# Minibinder design against a Thermodesulfobacteriota peptide-binding protein

Target, a peptide-binding protein from Thermodesulfobacteriota: MCLKESKMKTTDLKKMVKISVMAASIVAFSSVSSMAAEFVSVVKDGVNLRSGPATGNEVLFQLPAGYPLKVLARKGKWLKVSDFENDKGWIFNALVSKTPYVIVKVKECNARKGPGTNYPKVGSLAREVILKKVSRKGAWIKISHPKLTGWVHSKLVWP

Starting minibinder: MKKLTKEERKEVMKAIEILIELYNKAAELGKKDKEAKELAKKIYYIIKMLVNIYLMFTENDEEEQ

Predicted structure:
Amino acid sequence: MCLKESKMKTTDLKKMVKISVMAASIVAFSSVSSMAAEFVSVVKDGVNLRSGPATGNEVLFQLPAGYPLKVLARKGKWLKVSDFENDKGWIFNALVSKTPYVIVKVKECNARKGPGTNYPKVGSLAREVILKKVSRKGAWIKISHPKLTGWVHSKLVWP
Amino acid sequence: MKKLTKEERKEVMKAIEILIELYNKAAELGKKDKEAKELAKKIYYIIKMLVNIYLMFTENDEEEQ
């Protein structure tokens, strides 16, 4: 069990990610413009990201509510996922939802009153702050957080 | 409606983890045993219900958005 706690094992998990995508509708090489990326978000605080698709596998990270993840593959009710730093692991699908969230991937992200740099700033968001995605207009994403609602540039958040 | 305390929320999360473990065991047995397969389905629904109930008791943290 202690060996399963190693964070360095995430590199070996990349080899396990070669398991075929369980969503049978994905056409590997002829998908042209759909960019059929699938994203989910963690439904509650304390969801474990694990080294494998079972509760006996090592817990790599505990994720907070809303944490956004990209789905890479499926095995039964387990999802292989990656985060904004490309760390990978497995999560039970009942612990995620399709509710769209983003995470701040830069040191400081300005939130503005509207979708553009010509709108006044309403606040500043630190790296790793998780935000509910409300809508999008061009390169600007409207976000909601208990402490503020505003618009952020899409280059500053993930996904 | 009363909110769960931080400690009670941790206990609900532990219960969800236990149920996921039971689901995995029942699903594995269910490859050869019809009753175990049906048990796995019931456990999965219980997990989903418990997650939804948990979210109901923490929703006021968002203050009726």

All structures and binding effects described here were computed, and none were measured.

## The helices and the patch around target Trp78 and Phe92

With I20P and K48M, binding was predicted to be poorer than in the starting design. Binder Ile20, in helix 1, had packed against target Thr55, Trp78, Phe92 and Leu95, while Lys48, in helix 2, only grazed target Ala94. The variant could not be placed reliably. A helix-breaking proline at so central a position was the likelier cause, though the substitutions were not separated.

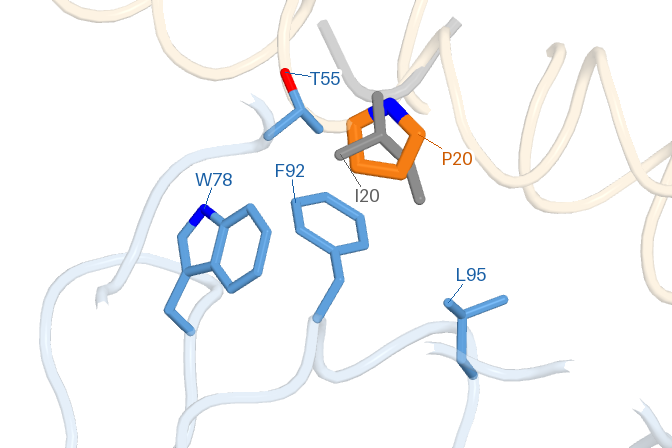
I20P overlaid on the earlier pose near target Thr55, Trp78, Phe92 and Leu95, with the old side chain gray, the new one orange and target residues blue. Only one of the repeated predictions is pictured each time, with dashes for its possible hydrogen bonds; a bond that most other predictions lack is treated as absent in the text.

Carrying I16A and Q65M, the binder was expected to be weaker than the current lead, still the starting design. Binder Ile16, in helix 1, had only brushed target Lys44 and Leu95, and the terminal Gln65 had no lasting contact. Such faint contacts did not explain why the pose became uncertain.

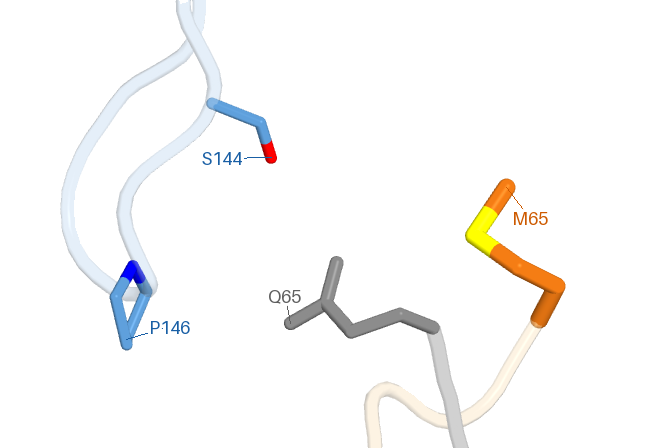
Q65M overlaid on the earlier pose near target Ser144 and Pro146.

Compared with the current lead, the M56I design showed essentially no change in predicted affinity. Neither side chain at this helix 2 position engaged the target steadily. Binder Met13 picked up packing against target Leu95, but the substitution was not kept.

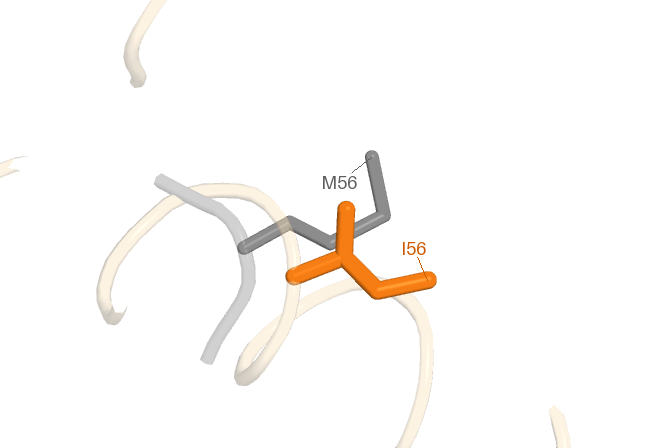
M56I, with no target residue close enough to draw.

The E17D design looked like an improvement in the predictions and became the current lead. Aspartate preserved the salt bridge from helix 1 to target Arg50. Elsewhere, binder Glu21 gained a hydrogen bond to target Thr55, binder Asn24 gained one to the backbone of target Pro53, and binder Tyr44 packed against target Ala94. The shorter acid may have let the helix settle closer.

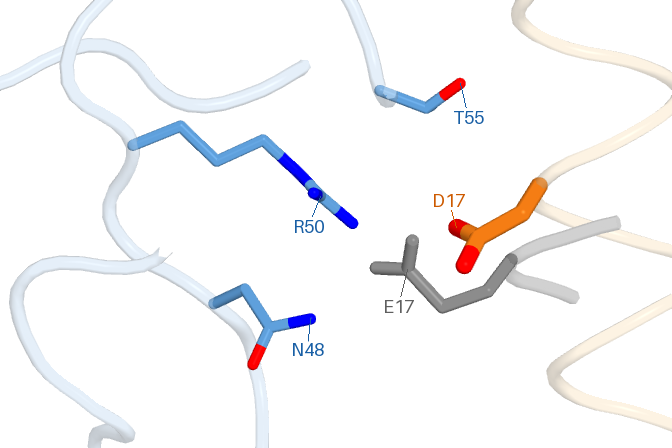
E17D beside target Asn48, Arg50 and Thr55.

Together, E21N and L55F appeared to compromise modelled binding. Binder Glu21 had hydrogen-bonded to the side chain and backbone of target Thr55, and binder Leu55, in helix 2, had rested on target Val43. No dependable pose emerged. Either a shorter polar reach or a bulky ring could have been responsible.

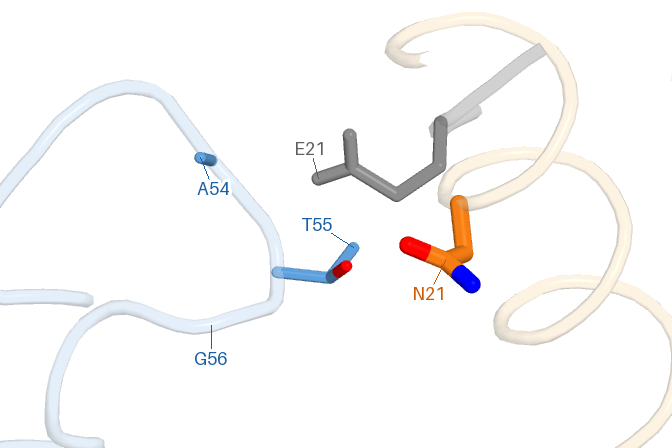
E21N beside target Ala54, Thr55 and Gly56.

In terms of predicted binding, Y23G with I47W was a large step backward from the current lead. Binder Tyr23 had lain against target Lys77 and Phe92, and binder Ile47 met Phe92 from helix 2. The variant had no trustworthy placement. Glycine removed a packing surface and tends to loosen helices, while tryptophan may have crowded the same patch.

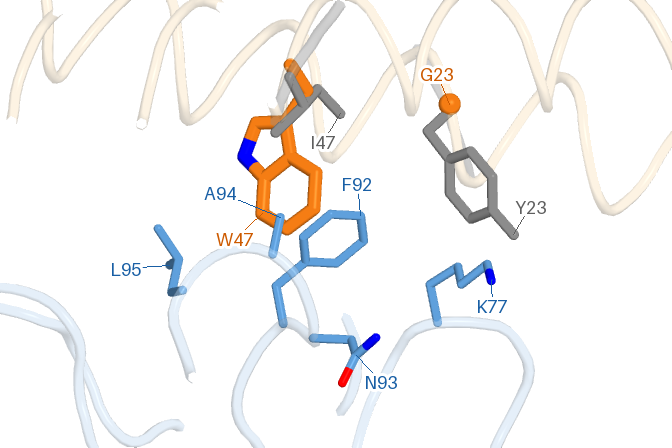
I47W and Y23G overlaid on the earlier pose near target Lys77, Phe92, Asn93, Ala94 and Leu95.

When D17S and Y44M were made, the computed binding was far poorer. Binder Asp17 had paired with target Arg50, while binder Tyr44, in helix 2, had packed on target Lys77, Phe92 and Ala94 and hydrogen-bonded to Asn93. The pose became unreliable. Serine lacks the charge and methionine lacks the ring and hydroxyl, so either loss could have mattered.

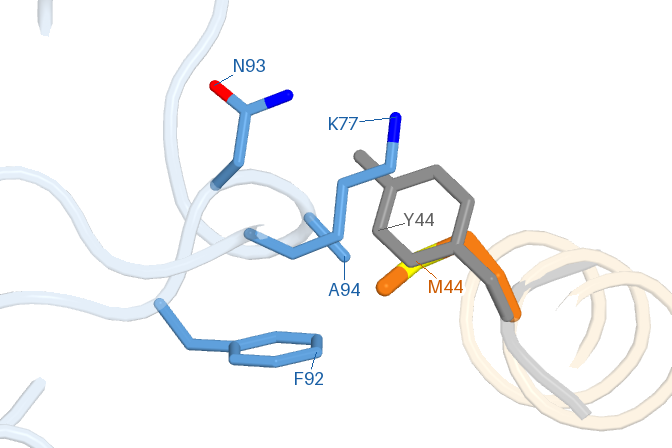
Y44M overlaid on the earlier pose near target Lys77, Phe92, Asn93 and Ala94.

Carrying M56P, the binder was predicted to be weaker than the current lead. Binder Met56 had no steady target contact, yet the variant could not be positioned with confidence. Since isoleucine had been tolerated here, proline probably distorted helix 2 next to binder Tyr54 and Leu55, which both touched the target.

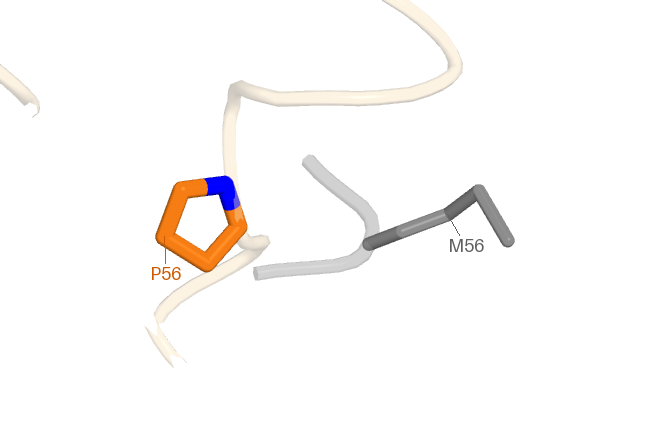
M56P overlaid on the earlier pose, with no target residue close enough to draw.

Relative to the current lead, the I20M design showed a gain in predicted affinity and was carried forward. Methionine packed against the same target residues as isoleucine had: Thr55, Trp78 and Phe92. The contacts alone did not explain the gain, but a flexible, unbranched side chain may have fitted the aromatic rings better.

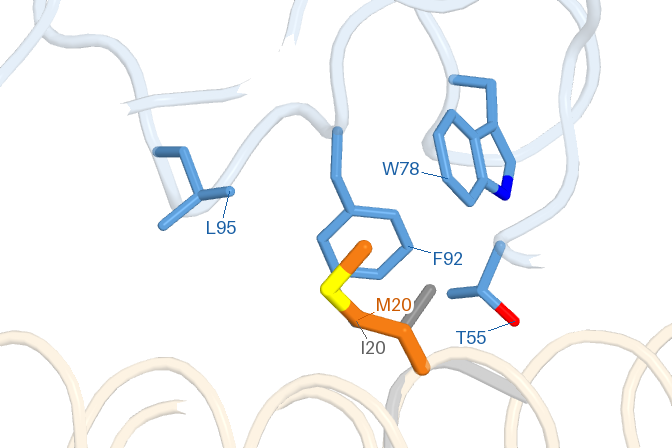
I20M beside target Thr55, Trp78, Phe92 and Leu95.

## The target's Pro53 to Thr55 loop and its neighbours

The E21K design looked like a major setback in the modelling. Binder Glu21 had hydrogen-bonded to target Thr55, and with lysine there was no convincing pose. Lysine cannot accept a hydrogen bond through its side chain, and its positive charge may have been unwelcome on a target surface that also carried Arg50.

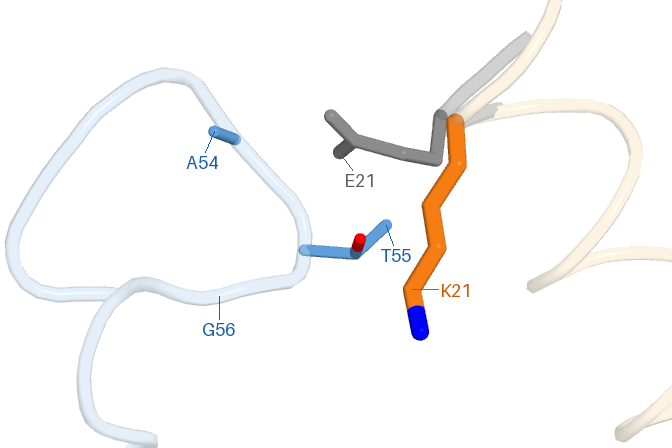
E21K overlaid on the earlier pose near target Ala54, Thr55 and Gly56.

Y23N with N24D appeared to cut predicted binding sharply. Binder Tyr23 had packed against target Lys77 and Phe92. Its neighbour Asn24 had packed on target Trp78 and hydrogen-bonded to both Trp78 and the Pro53 backbone. The placement became uncertain. This was the second large loss in a design lacking Tyr23, which suggested that the ring mattered, though it was never changed alone.

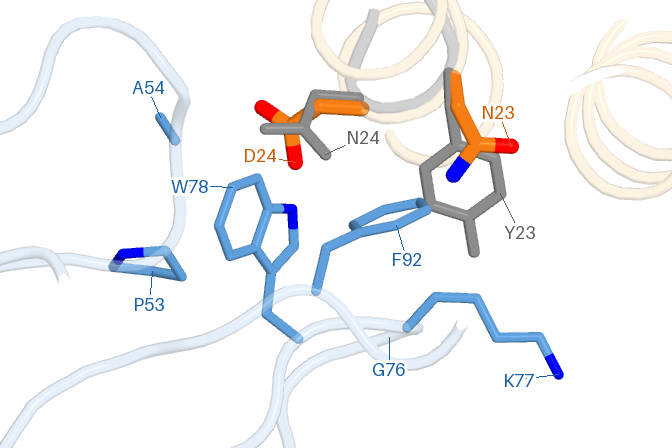
N24D and Y23N overlaid on the earlier pose near target Pro53, Ala54, Lys77, Trp78 and Phe92.

For computed binding, E21K with L55I was a long step back from the current lead. Binder Glu21 had bonded to target Thr55 and binder Leu55 had packed on target Val43, but the variant gave no reliable pose. E21K alone had already produced a large loss, so little could be learned about isoleucine.

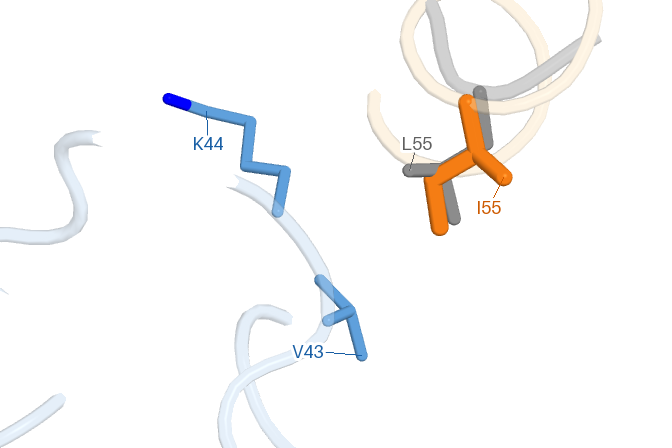
L55I overlaid on the earlier pose near target Val43 and Lys44.

With M20K, binding was likely to be much poorer, according to the model. Binder Met20 had sat against target Thr55, Trp78 and Phe92. Lysine made no lasting contact, and the binder adopted a different pose. Burying a charge against this largely nonpolar patch was presumably too costly.

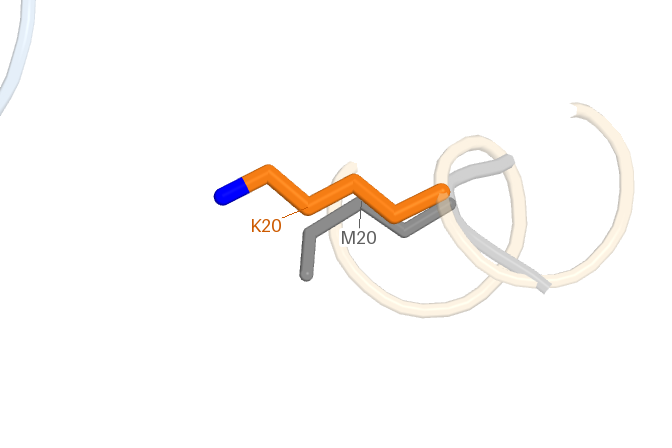
M20K with the old binder overlaid on the new pose and no target residue close enough to draw.

Carrying K41E and E59P, the binder was expected to be stronger, and it became the current lead. Neither binder position 41, in helix 2, nor 59, in the following loop, contacted the target steadily before or after. The only addition was packing of binder Glu21 on target Thr55. Altered charge distribution or a stiffer loop might have helped, but neither substitution could be credited individually.

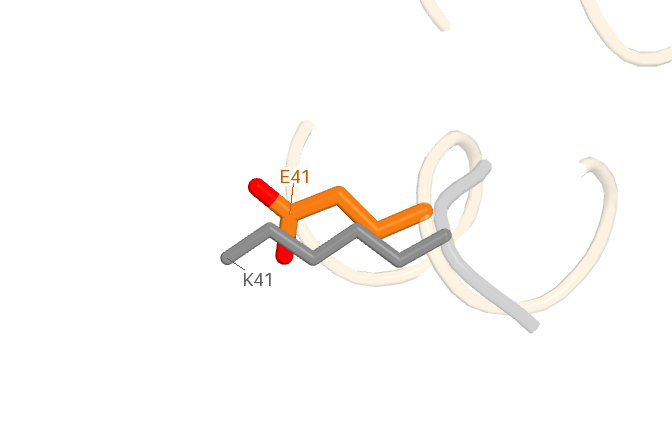
K41E, with no target residue close enough to draw.

Against the current lead, E21N alone showed about the same predicted affinity and was not kept. Asparagine retained a hydrogen bond to target Thr55 but gave up glutamate's backbone bond and packing there. A negative charge therefore seemed dispensable. This pointed to L55F as the cause of the earlier loss with E21N, although the lead had changed since then.

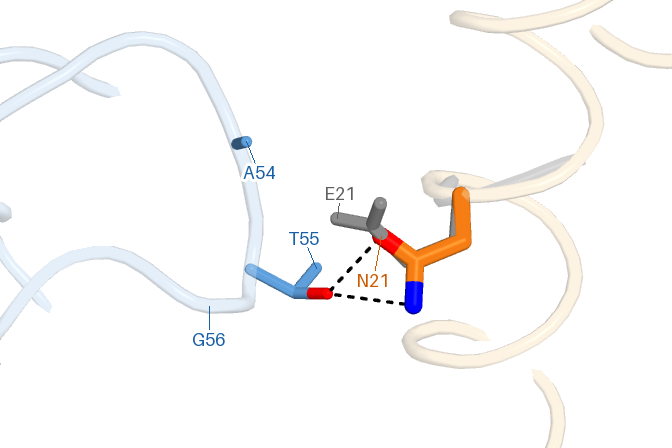
E21N beside target Ala54, Thr55 and Gly56.

The design with E21L and Y44M looked far worse in the predictions. Binder Glu21 had bonded to and packed on target Thr55, while binder Tyr44 had packed on target Lys77 and Phe92 and bonded to Asn93. No credible pose was found. Neither replacement could be expected to keep those hydrogen bonds. Y44M had now featured in two large losses, though always with another substitution.

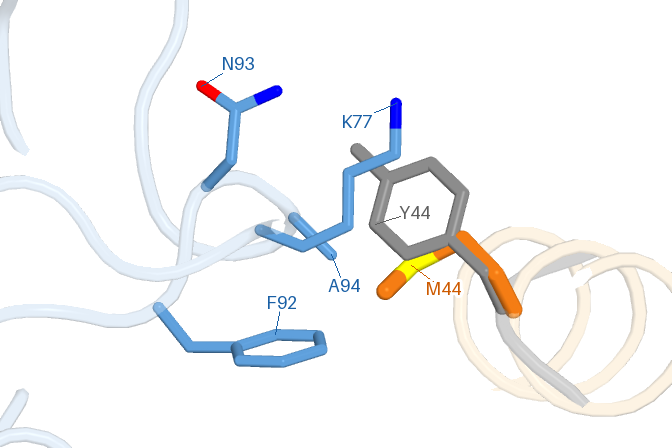
Y44M overlaid on the earlier pose near target Lys77, Phe92, Asn93 and Ala94.

M13E with N24D appeared to boost predicted binding, and this design became the current lead. Binder Met13, in helix 1, had packed on target Lys44, which glutamate only skimmed. Binder Asp24 kept asparagine's packing and hydrogen bond with target Trp78. It gave up the bond to the Pro53 backbone, but packed on Ala54 and bonded to the side chain and backbone of Thr55.

The pose shifted. Binder Met20 reached target Leu95 and binder Tyr44 bonded to the backbone of target Ala94, while the salt bridge from binder Asp17 to target Arg50 and the bond from binder Glu21 to Thr55 were lost. A carboxylate suits these hydrogen-bond donors, making Asp24 a plausible contributor, though it was not isolated. The result also pointed to Y23N as the problem in the earlier pairing with N24D.

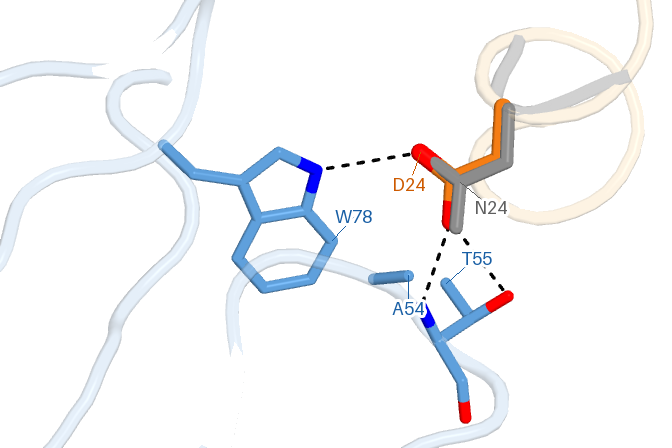
N24D beside target Ala54, Thr55 and Trp78, with the old binder overlaid on the new pose.

## The edge at target Val43 and Lys44

In terms of predicted binding, Y54L was a step backward from the current lead. At this helix 2 position, leucine still packed on target Lys44, as tyrosine had. The pose shifted and binder Glu13 formed a salt bridge with Lys44, but this evidently did not compensate. The broad ring may have supported the lysine's long side chain better.

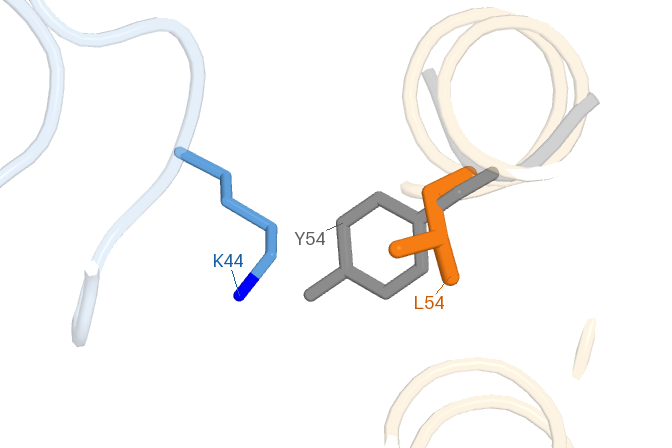
Y54L beside target Lys44.

## What the target favored

The best design carried M13E, E17D, I20M, N24D, K41E and E59P. It had a confidently modelled interface and was predicted to bind far better than the starting design.

Final sequence: MKKLTKEERKEVEKAIDILMELYDKAAELGKKDKEAKELAEKIYYIIKMLVNIYLMFTPNDEEEQ

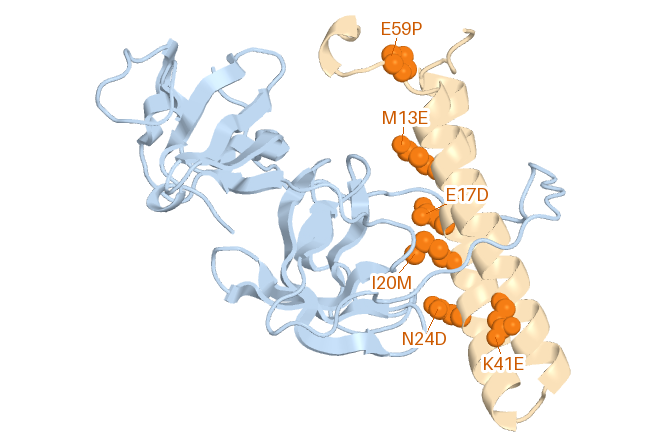
The final complex, with the target pale blue, the binder pale orange and side chains that differ from the start as orange spheres.

The predictions favored a nonpolar centre built around target Trp78 and Phe92. Binder position 20 did best with methionine, supported by Ile47 and by Tyr23 and Tyr44 against target Lys77 and Phe92. Tyr44 also hydrogen-bonded to target Asn93 and Ala94. The evidence for these three supporting residues came only from paired substitutions.

Beside that centre, the predictions favored hydrogen-bond acceptors facing target Thr55 and Trp78: aspartate at binder position 24 in the best design, and glutamate or asparagine at 21. Aspartate was preferred to glutamate at 17, although its salt bridge to target Arg50 did not persist. At the edge, binder Tyr54 was preferred to leucine against target Lys44, and binder Leu55 covered target Val43, where phenylalanine was suspect.

The predictions argued against lysine at binder positions 20 and 21, against proline within the helices even away from the target, and against giving up the interface tyrosines.